Researcher: The target is a ubiquitin-like domain-containing protein from land plants (Embryophyta), possibly just one domain of it: MAMYIRVKRDKATYFIQCDPTEKVLEIKQKLHVLIDKPVNDQRLFLMPNGEVLDDSKSLADQKVENDAVVALTLRKG

The starting nanobody, numbered sequentially along its chain, is: QVQLVESGGGLVQVGGSLRLSCVVSGSTFSDSVIGWYRQAPGKRREMVADIFSGGYPDYAGSVKGRFTISRDNAKKTSYLQMNNVKPEDTGVYYCRLLDRGVYWGQGTQVTVSS

Modelled complex:
């Protein structure tokens, strides 16, 4: 099942095609390729409630739905 | 240590205005999401507004058009301008920072009186 999430950082929005069964780690790996920021620097939050997304769990397990907004923050450096 | 300190709460008359401030220390504040949440007695904490570092605000439907969130990145501060307040706006207002983790302030009381 194809879905998309909106990963937002600063003024940018990245539309990430994914599957509900993908782990959040896989999402971070796609972002690493897209924006050249290592997985360990990335923190993802399900908006608006700000729940931290667990790398080892799937999008579905964490109730991340199609067209969800996910905030991205990066390690300061 | 990341710390958030809210101020500006108090008693305000229905239809009046109040400005809340949240000062952040221990964070660069850049590349963050800061927001305001509120909790009325006996209710769950609810989102009021969030703003990304690029100045992209989002509001709960109940406050849209009446409240304005802003941030001053140089002062590491967020403001919540509350206009045309209603009795339903009464509660404890917390600021929340999404950085590497989730950080909360201790809250500031807002009481709307008729």
């Amino acid at each position: 099942m194809a879905m998309y999430i909106r990963v937002k950082r600063d003024k940018a929005t990245y539309f990430i095609q994914c599957d509900p069964t993908e782990k959040v780690l896989e999402i971070k790996q796609k972002l690493h390729v897209l924006i050249d920021k290592p997985v360990n620097d990335q923190r993802l939050f399900l908006m608006p409630n700000g729940e931290v997304l667990d790398d080892s769990k799937s999008l579905a397990d964490q109730k991340v739905e199609n067209d969800a907004v996910v905030a991205l923050t990066l390690r300061k450096g | 240590q990341v710390q958030l300190v809210e101020s500006g709460g108090g008693l305000v008359q229905v239809g009046g205005s109040l400005r809340l401030s949240c000062v952040v220390s221990g964070s660069t504040f850049s590349d963050s999401v800061i927001g305001w949440y509120r909790q009325a007695p006996g209710k769950r904490r609810e989102m009021v507004a969030d703003i990304f570092s690029g100045g992209y605000p989002d509001y709960a439907g109940s406050v849209k058009g009446r409240f304005t969130i802003s941030r001053d990145n140089a002062k590491k501060t967020s403001y919540l301008q509350m206009n045309n307040v209603k009795p339903e706006d009464t509660g404890v207002y917390y600021c929340r920072l999404l950085d590497r983790g989730v950080y909360w302030g201790q809250g500031t009381q807002v009481t709307v009186s008729s």

Modeller: Every structure and every effect on binding here comes from computation, not measurement.

Researcher: If the starting design, our first template, acquires G54Y, R96H and L98F, which way does binding move?

Modeller: Downward, most likely, so the template stays. In it, G54's backbone hydrogen-bonds to target D10, R96 bonds to the backbone of target P48 and N49, and L98 rests against target F45, M47 and G50. The variant has no reliable pose, and no single substitution can be blamed.

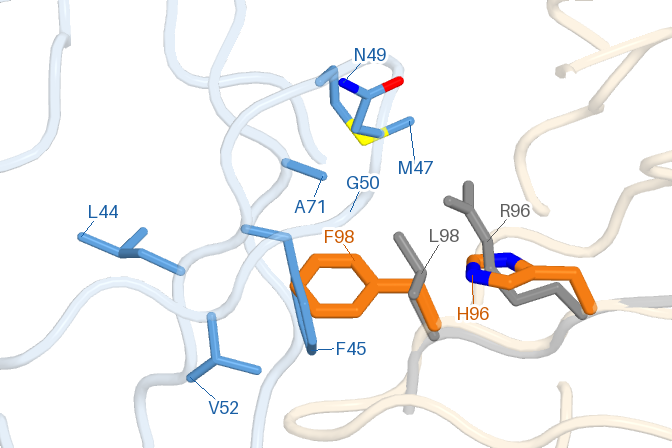
L98F and R96H, overlaid on the earlier pose near target F45, M47, N49 and G50, with old side chains gray, new ones orange and target residues blue. These views use one predicted model apiece and draw its polar contacts as dashes; only those that persist from model to model count as bonds in the text.

Researcher: Does the nanobody bind better with G101F?

Modeller: No, predicted binding is about the same, and the template is unchanged. This CDR3 glycine only grazes target F45, and the new ring merely brushes F45 and R43, apparently adding little useful contact.

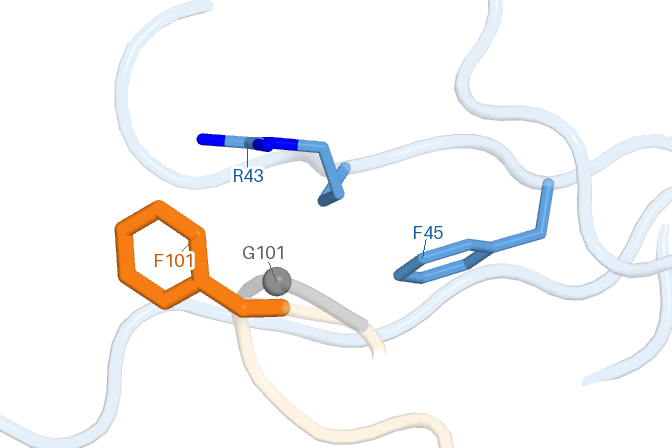
G101F beside target R43 and F45.

Researcher: Do T28S, S53L and L98I together do anything to binding?

Modeller: Yes, they are predicted to weaken it and are dropped. T28 normally lies against target K76, S53 hydrogen-bonds to target D10, and L98 covers the patch around target F45. Leucine cannot make serine's bond, but with no dependable pose the cause stays open.

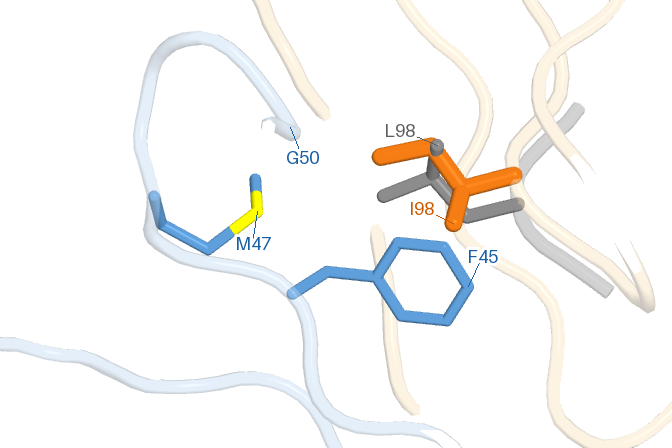
L98I with target F45, M47 and G50.

Researcher: Describe how the V33A variant binds compared with the template.

Modeller: More weakly, by prediction, so valine stays. This CDR1 residue makes only glancing contact with target M47 and A71, yet the variant cannot be placed confidently. The contacts don't explain that; perhaps valine supports the loop.

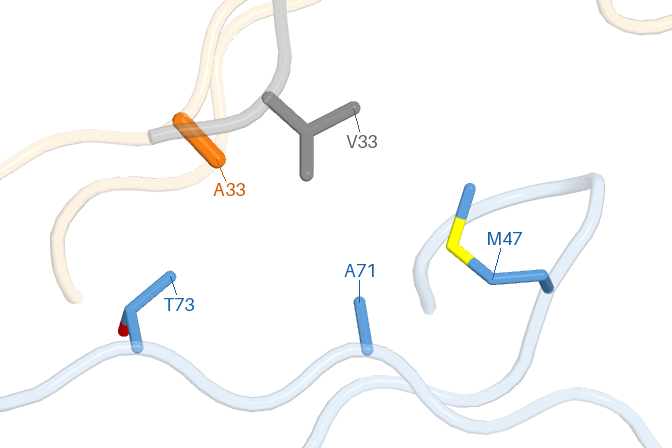
V33A near target M47, A71 and T73.

Researcher: Suppose R100D were present. Would this be a poorer binder?

Modeller: No, a far better one in the prediction, and it becomes the template. R100 in CDR3 bonds to the backbone of target D41 and leans on R75, but puts positive charge near target R43. Aspartate gives up the first two contacts and keeps the backbone hydrogen bond to R43. I infer that an acid suits these basic surroundings better. Elsewhere, binder D50 settles against target M47, while binder D31 loses its bond to target L74's backbone.

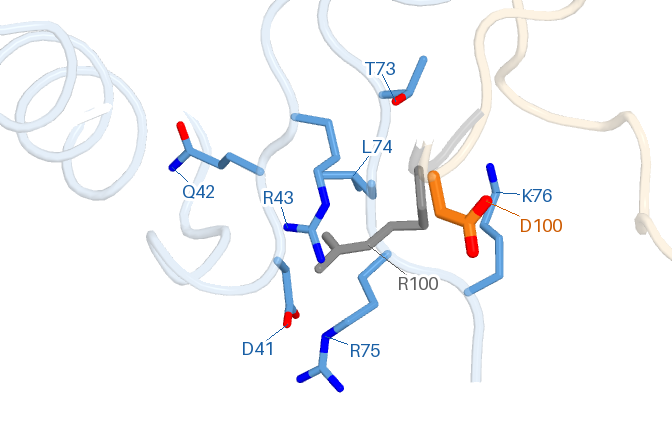
R100D among target D41, R43, R75 and K76.

Researcher: If the template acquires S27Y, G54E and D99S, where does binding go?

Modeller: Sharply downward, most likely, so none is kept. Position 27 makes no lasting contact either way. S99 retains the backbone bond to target T73 but loses aspartate's salt bridge to K76. E54 keeps its backbone bond to target D10 but presses like charge against it, and binder S53's bond to D10 disappears. Either electrostatic change could contribute.

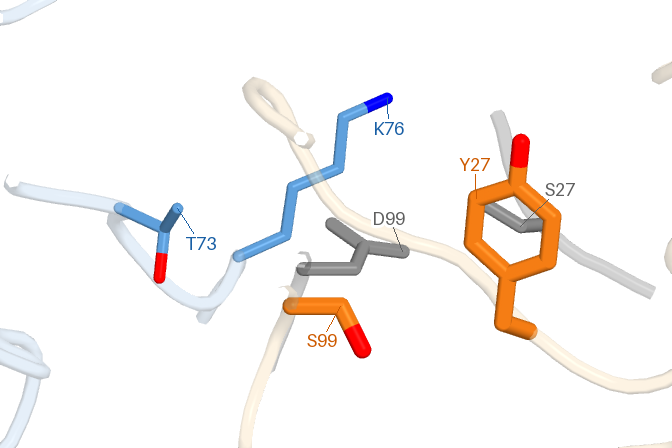
D99S and S27Y, with target T73 and K76.

Researcher: Is binding better with R96K?

Modeller: Yes, it is predicted to be better, and this step gives the new template. Arginine bonds to the backbone of target P48 and N49, whereas lysine reaches that of N49 and G50. Binder framework residue Y37 now also touches and hydrogen-bonds to N49, and binder D99 nestles against target K76. The more compact charged tip may let this target loop sit closer.

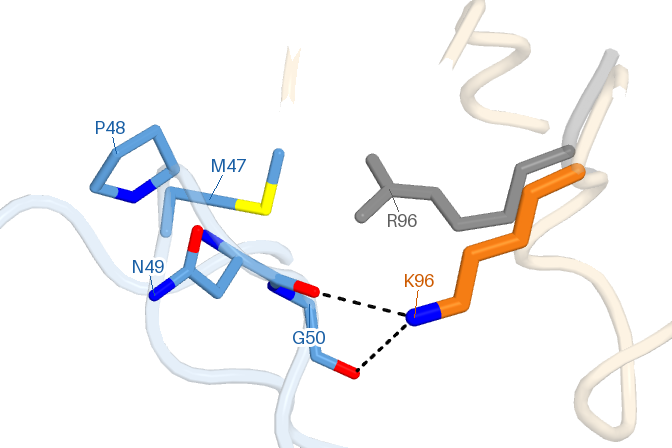
R96K beside target M47, P48, N49 and G50.

Researcher: Does D31S do anything to binding at all?

Modeller: Yes, it is expected to weaken it greatly, so aspartate stays. D31 in CDR1 lies against target R9 and forms a salt bridge with it, which serine cannot do. The variant has no trustworthy pose, but the bridge seems to outweigh D31's closeness to acidic target D10.

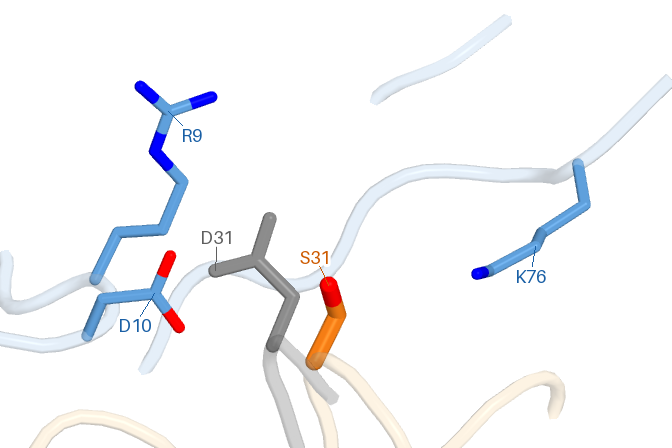
D31S near target R9, D10 and K76.

Researcher: How does a variant with D31T, Y56F and D100Y compare with the template?

Modeller: It is modelled to bind far more weakly and is set aside. T31 trades the bridge with target R9 for contact with target G77. F56 only skims target K8, D10 and K11, where tyrosine rested on K11. Y100 spreads over target Q42, R43, L74 and R75 and adds hydrogen bonds, but binder S30 loses its bond to target K76, and binder Y37 lets go of N49. Removing two acids from a basic surface may cost more than the added contact returns.

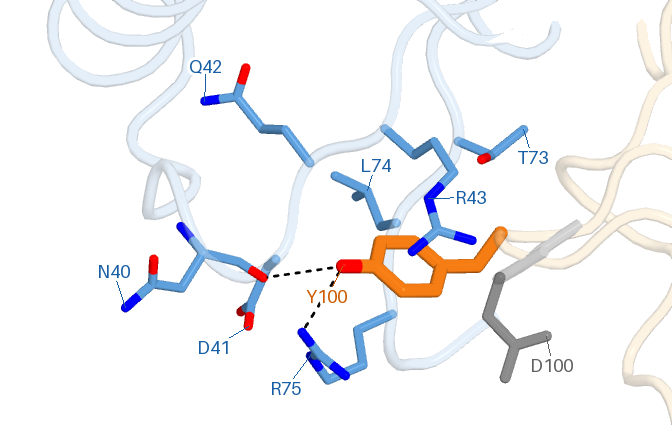
D100Y among target N40, Q42, R43, T73, L74 and R75.

Researcher: Suppose S53V were present. Would binding be poorer?

Modeller: Yes, much poorer by prediction, so serine remains. Valine still touches target D10 but has no hydroxyl to bond with it, probably leaving the carboxylate against a greasy group. Binder D31 regains its bond to target L74, but binder Y37 and K96 lose theirs to target N49 and G50, respectively.

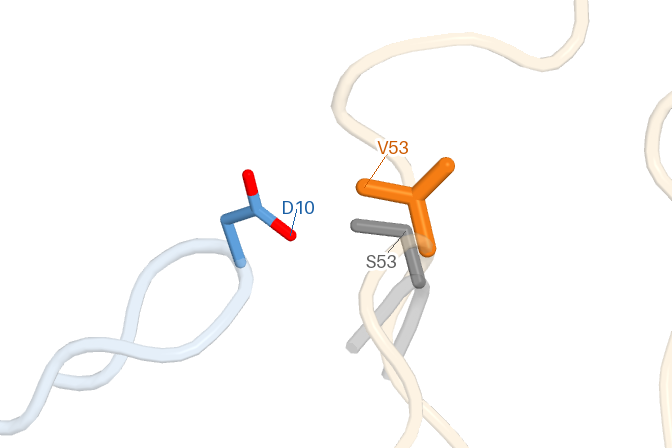
S53V next to target D10.

Researcher: With F52L, D58H and L98Y added, which way would binding move?

Modeller: Steeply downward, most likely, and the template stands. Binder F52 lies against target K8 and A71, D58 hardly reaches target P48, and L98 sits on target F45 and M47. Reshaping two hydrophobic contacts could spoil the fit, but the variant's pose is too uncertain to say.

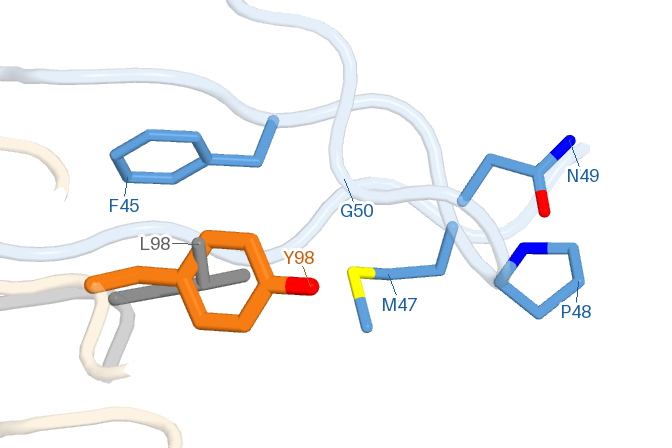
L98Y with target F45, M47, P48, N49 and G50.

Researcher: Does the nanobody bind better with D100G?

Modeller: No, the prediction is far worse, so D100 stays. In this template, aspartate lies against target R75 and K76. Glycine loses that contact, though its backbone bonds to target R43 and T73. Binder D99 loses its own bond to T73, and binder Y37 its bond to N49. This suggests aspartate contributes something itself, beyond removing arginine's repulsion.

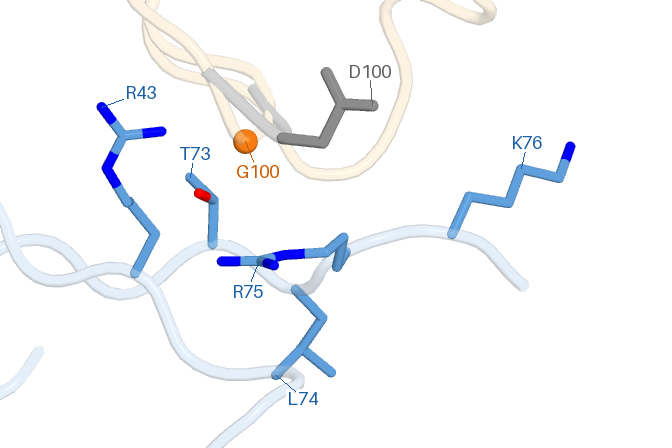
D100G near target R43, T73, R75 and K76.

Researcher: Do D50E, S53Y and D100S have any effect on binding?

Modeller: Yes, a large predicted weakening, and they are discarded. Binder D50 only lightly touches target M47 and P48, while the other substitutions replace the serine bonded to target D10 and the acid beside target R75 and K76. No convincing pose emerges, though the result agrees with the single substitutions at 53 and 100.

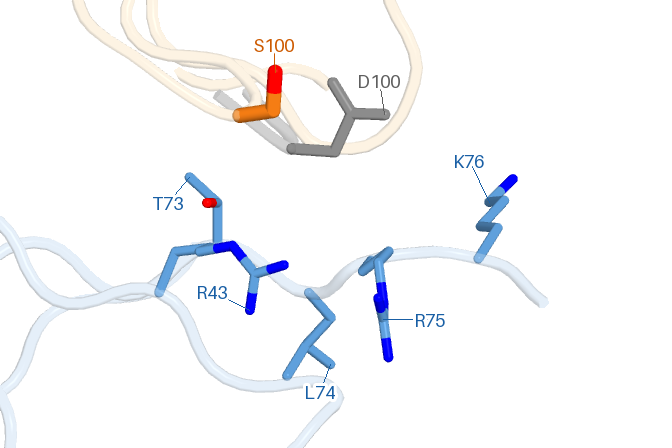
D100S with target R43, T73, R75 and K76.

Researcher: Describe how the variant with G54E, Y56S and D58M binds relative to the template.

Modeller: More tightly, in the prediction, and it becomes the template. In CDR2, E54 replaces glycine's backbone bond to target D10 with a salt bridge to K8 and contact with D10 and K11. S56 gives up tyrosine's contact with K11 and just brushes K8. M58 lies against target M47 and P48, a nonpolar spot that aspartate scarcely reached. Binder T28 also gains a hydrogen bond to target K76, and binder F52 reaches target M47.

G54E was also part of an earlier unfavorable step. The smaller residue at 56 may now let it reach K8, but these substitutions' contributions cannot be separated.

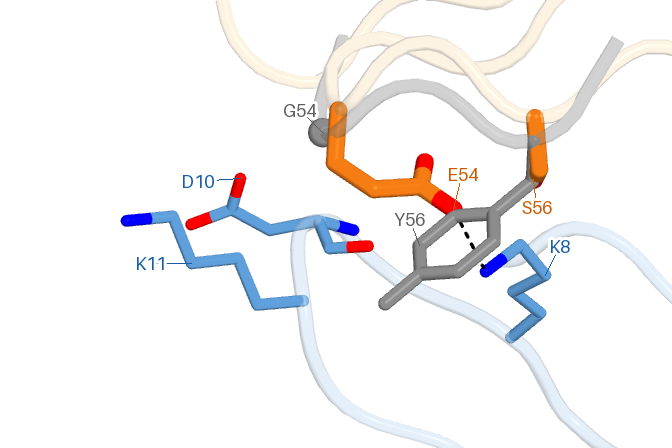
G54E and Y56S beside target K8, D10 and K11.

Researcher: Suppose T28K were present. Would the nanobody become a poorer binder?

Modeller: Yes, it is predicted to, so threonine is retained. T28 hydrogen-bonds to target K76, whereas lysine finds no stable contact, plausibly because the positive charges repel. Binder S30's bond to K76, D99's close fit against it and S53's bond to target D10 also go.

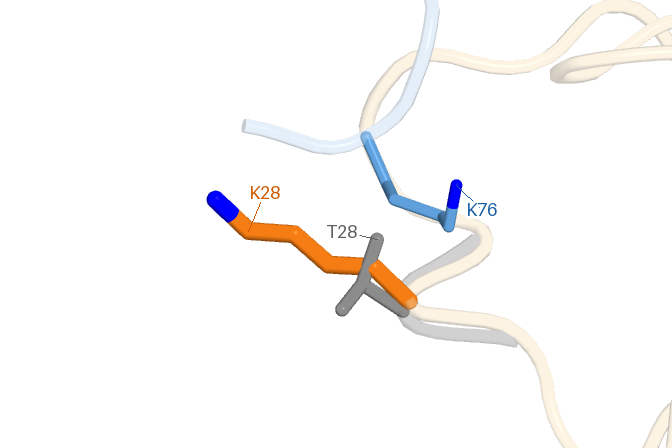
T28K near target K76.

Researcher: If the template acquires S56T, which way does binding move?

Modeller: Probably nowhere, so serine stays. Both side chains only graze target K8, and the extra methyl seems to find nothing to engage.

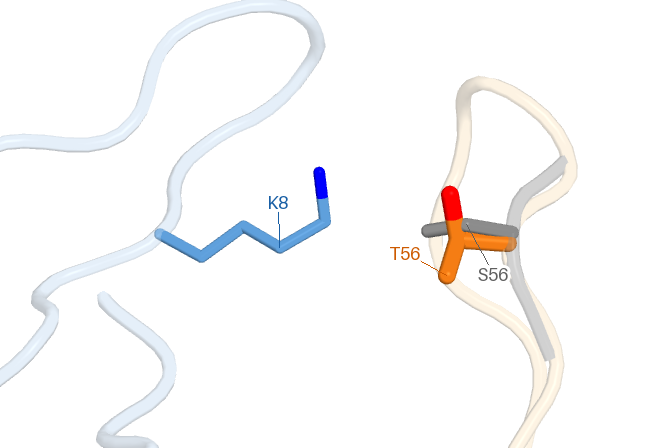
S56T beside target K8.

Researcher: Which design is best overall?

Modeller: The one carrying G54E, Y56S, D58M, R96K and R100D, which has a confidently modelled interface and is predicted to bind far better than the start: QVQLVESGGGLVQVGGSLRLSCVVSGSTFSDSVIGWYRQAPGKRREMVADIFSEGSPMYAGSVKGRFTISRDNAKKTSYLQMNNVKPEDTGVYYCKLLDDGVYWGQGTQVTVSS

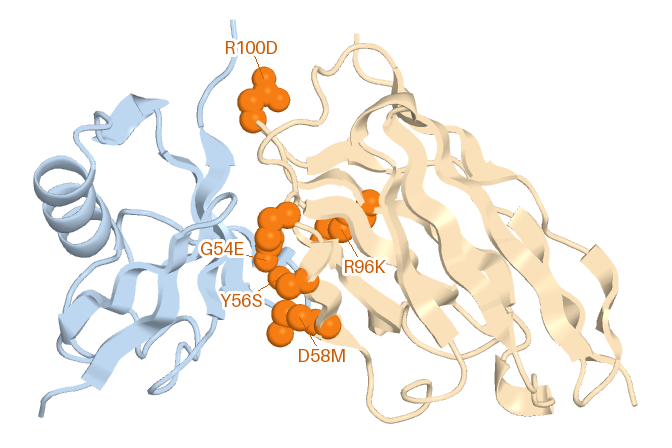
The whole final complex, with the target pale blue, the binder pale orange and side chains that differ from the start as orange spheres.

Researcher: What does this target want from a binder?

Modeller: The predictions favor acids facing its basic residues: binder D31 at target R9, and D100 near R43, R75 and K76. D99 at target K76 and E54 at K8 fit that pattern, though neither is changed alone. They also favor hydroxyl groups, with binder S53 at target D10 and T28 at K76, and lysine over arginine at 96, joining Y37 on the backbone of the target's P48–G50 stretch.

Binder F52, M58, L98 and V102 provide nonpolar cover for target F45, M47, P48 and A71, although their individual worth is not isolated. V33 is worth keeping despite its light contact, while the single substitutions at 56 and 101 make little predicted difference.

The predictions argue against positive charge at 28 or 100, neutral replacements for D31 or D100, and a hydrophobic side chain at 53. In these models, matching charges and hydrogen-bond partners seems to matter more than adding bulk.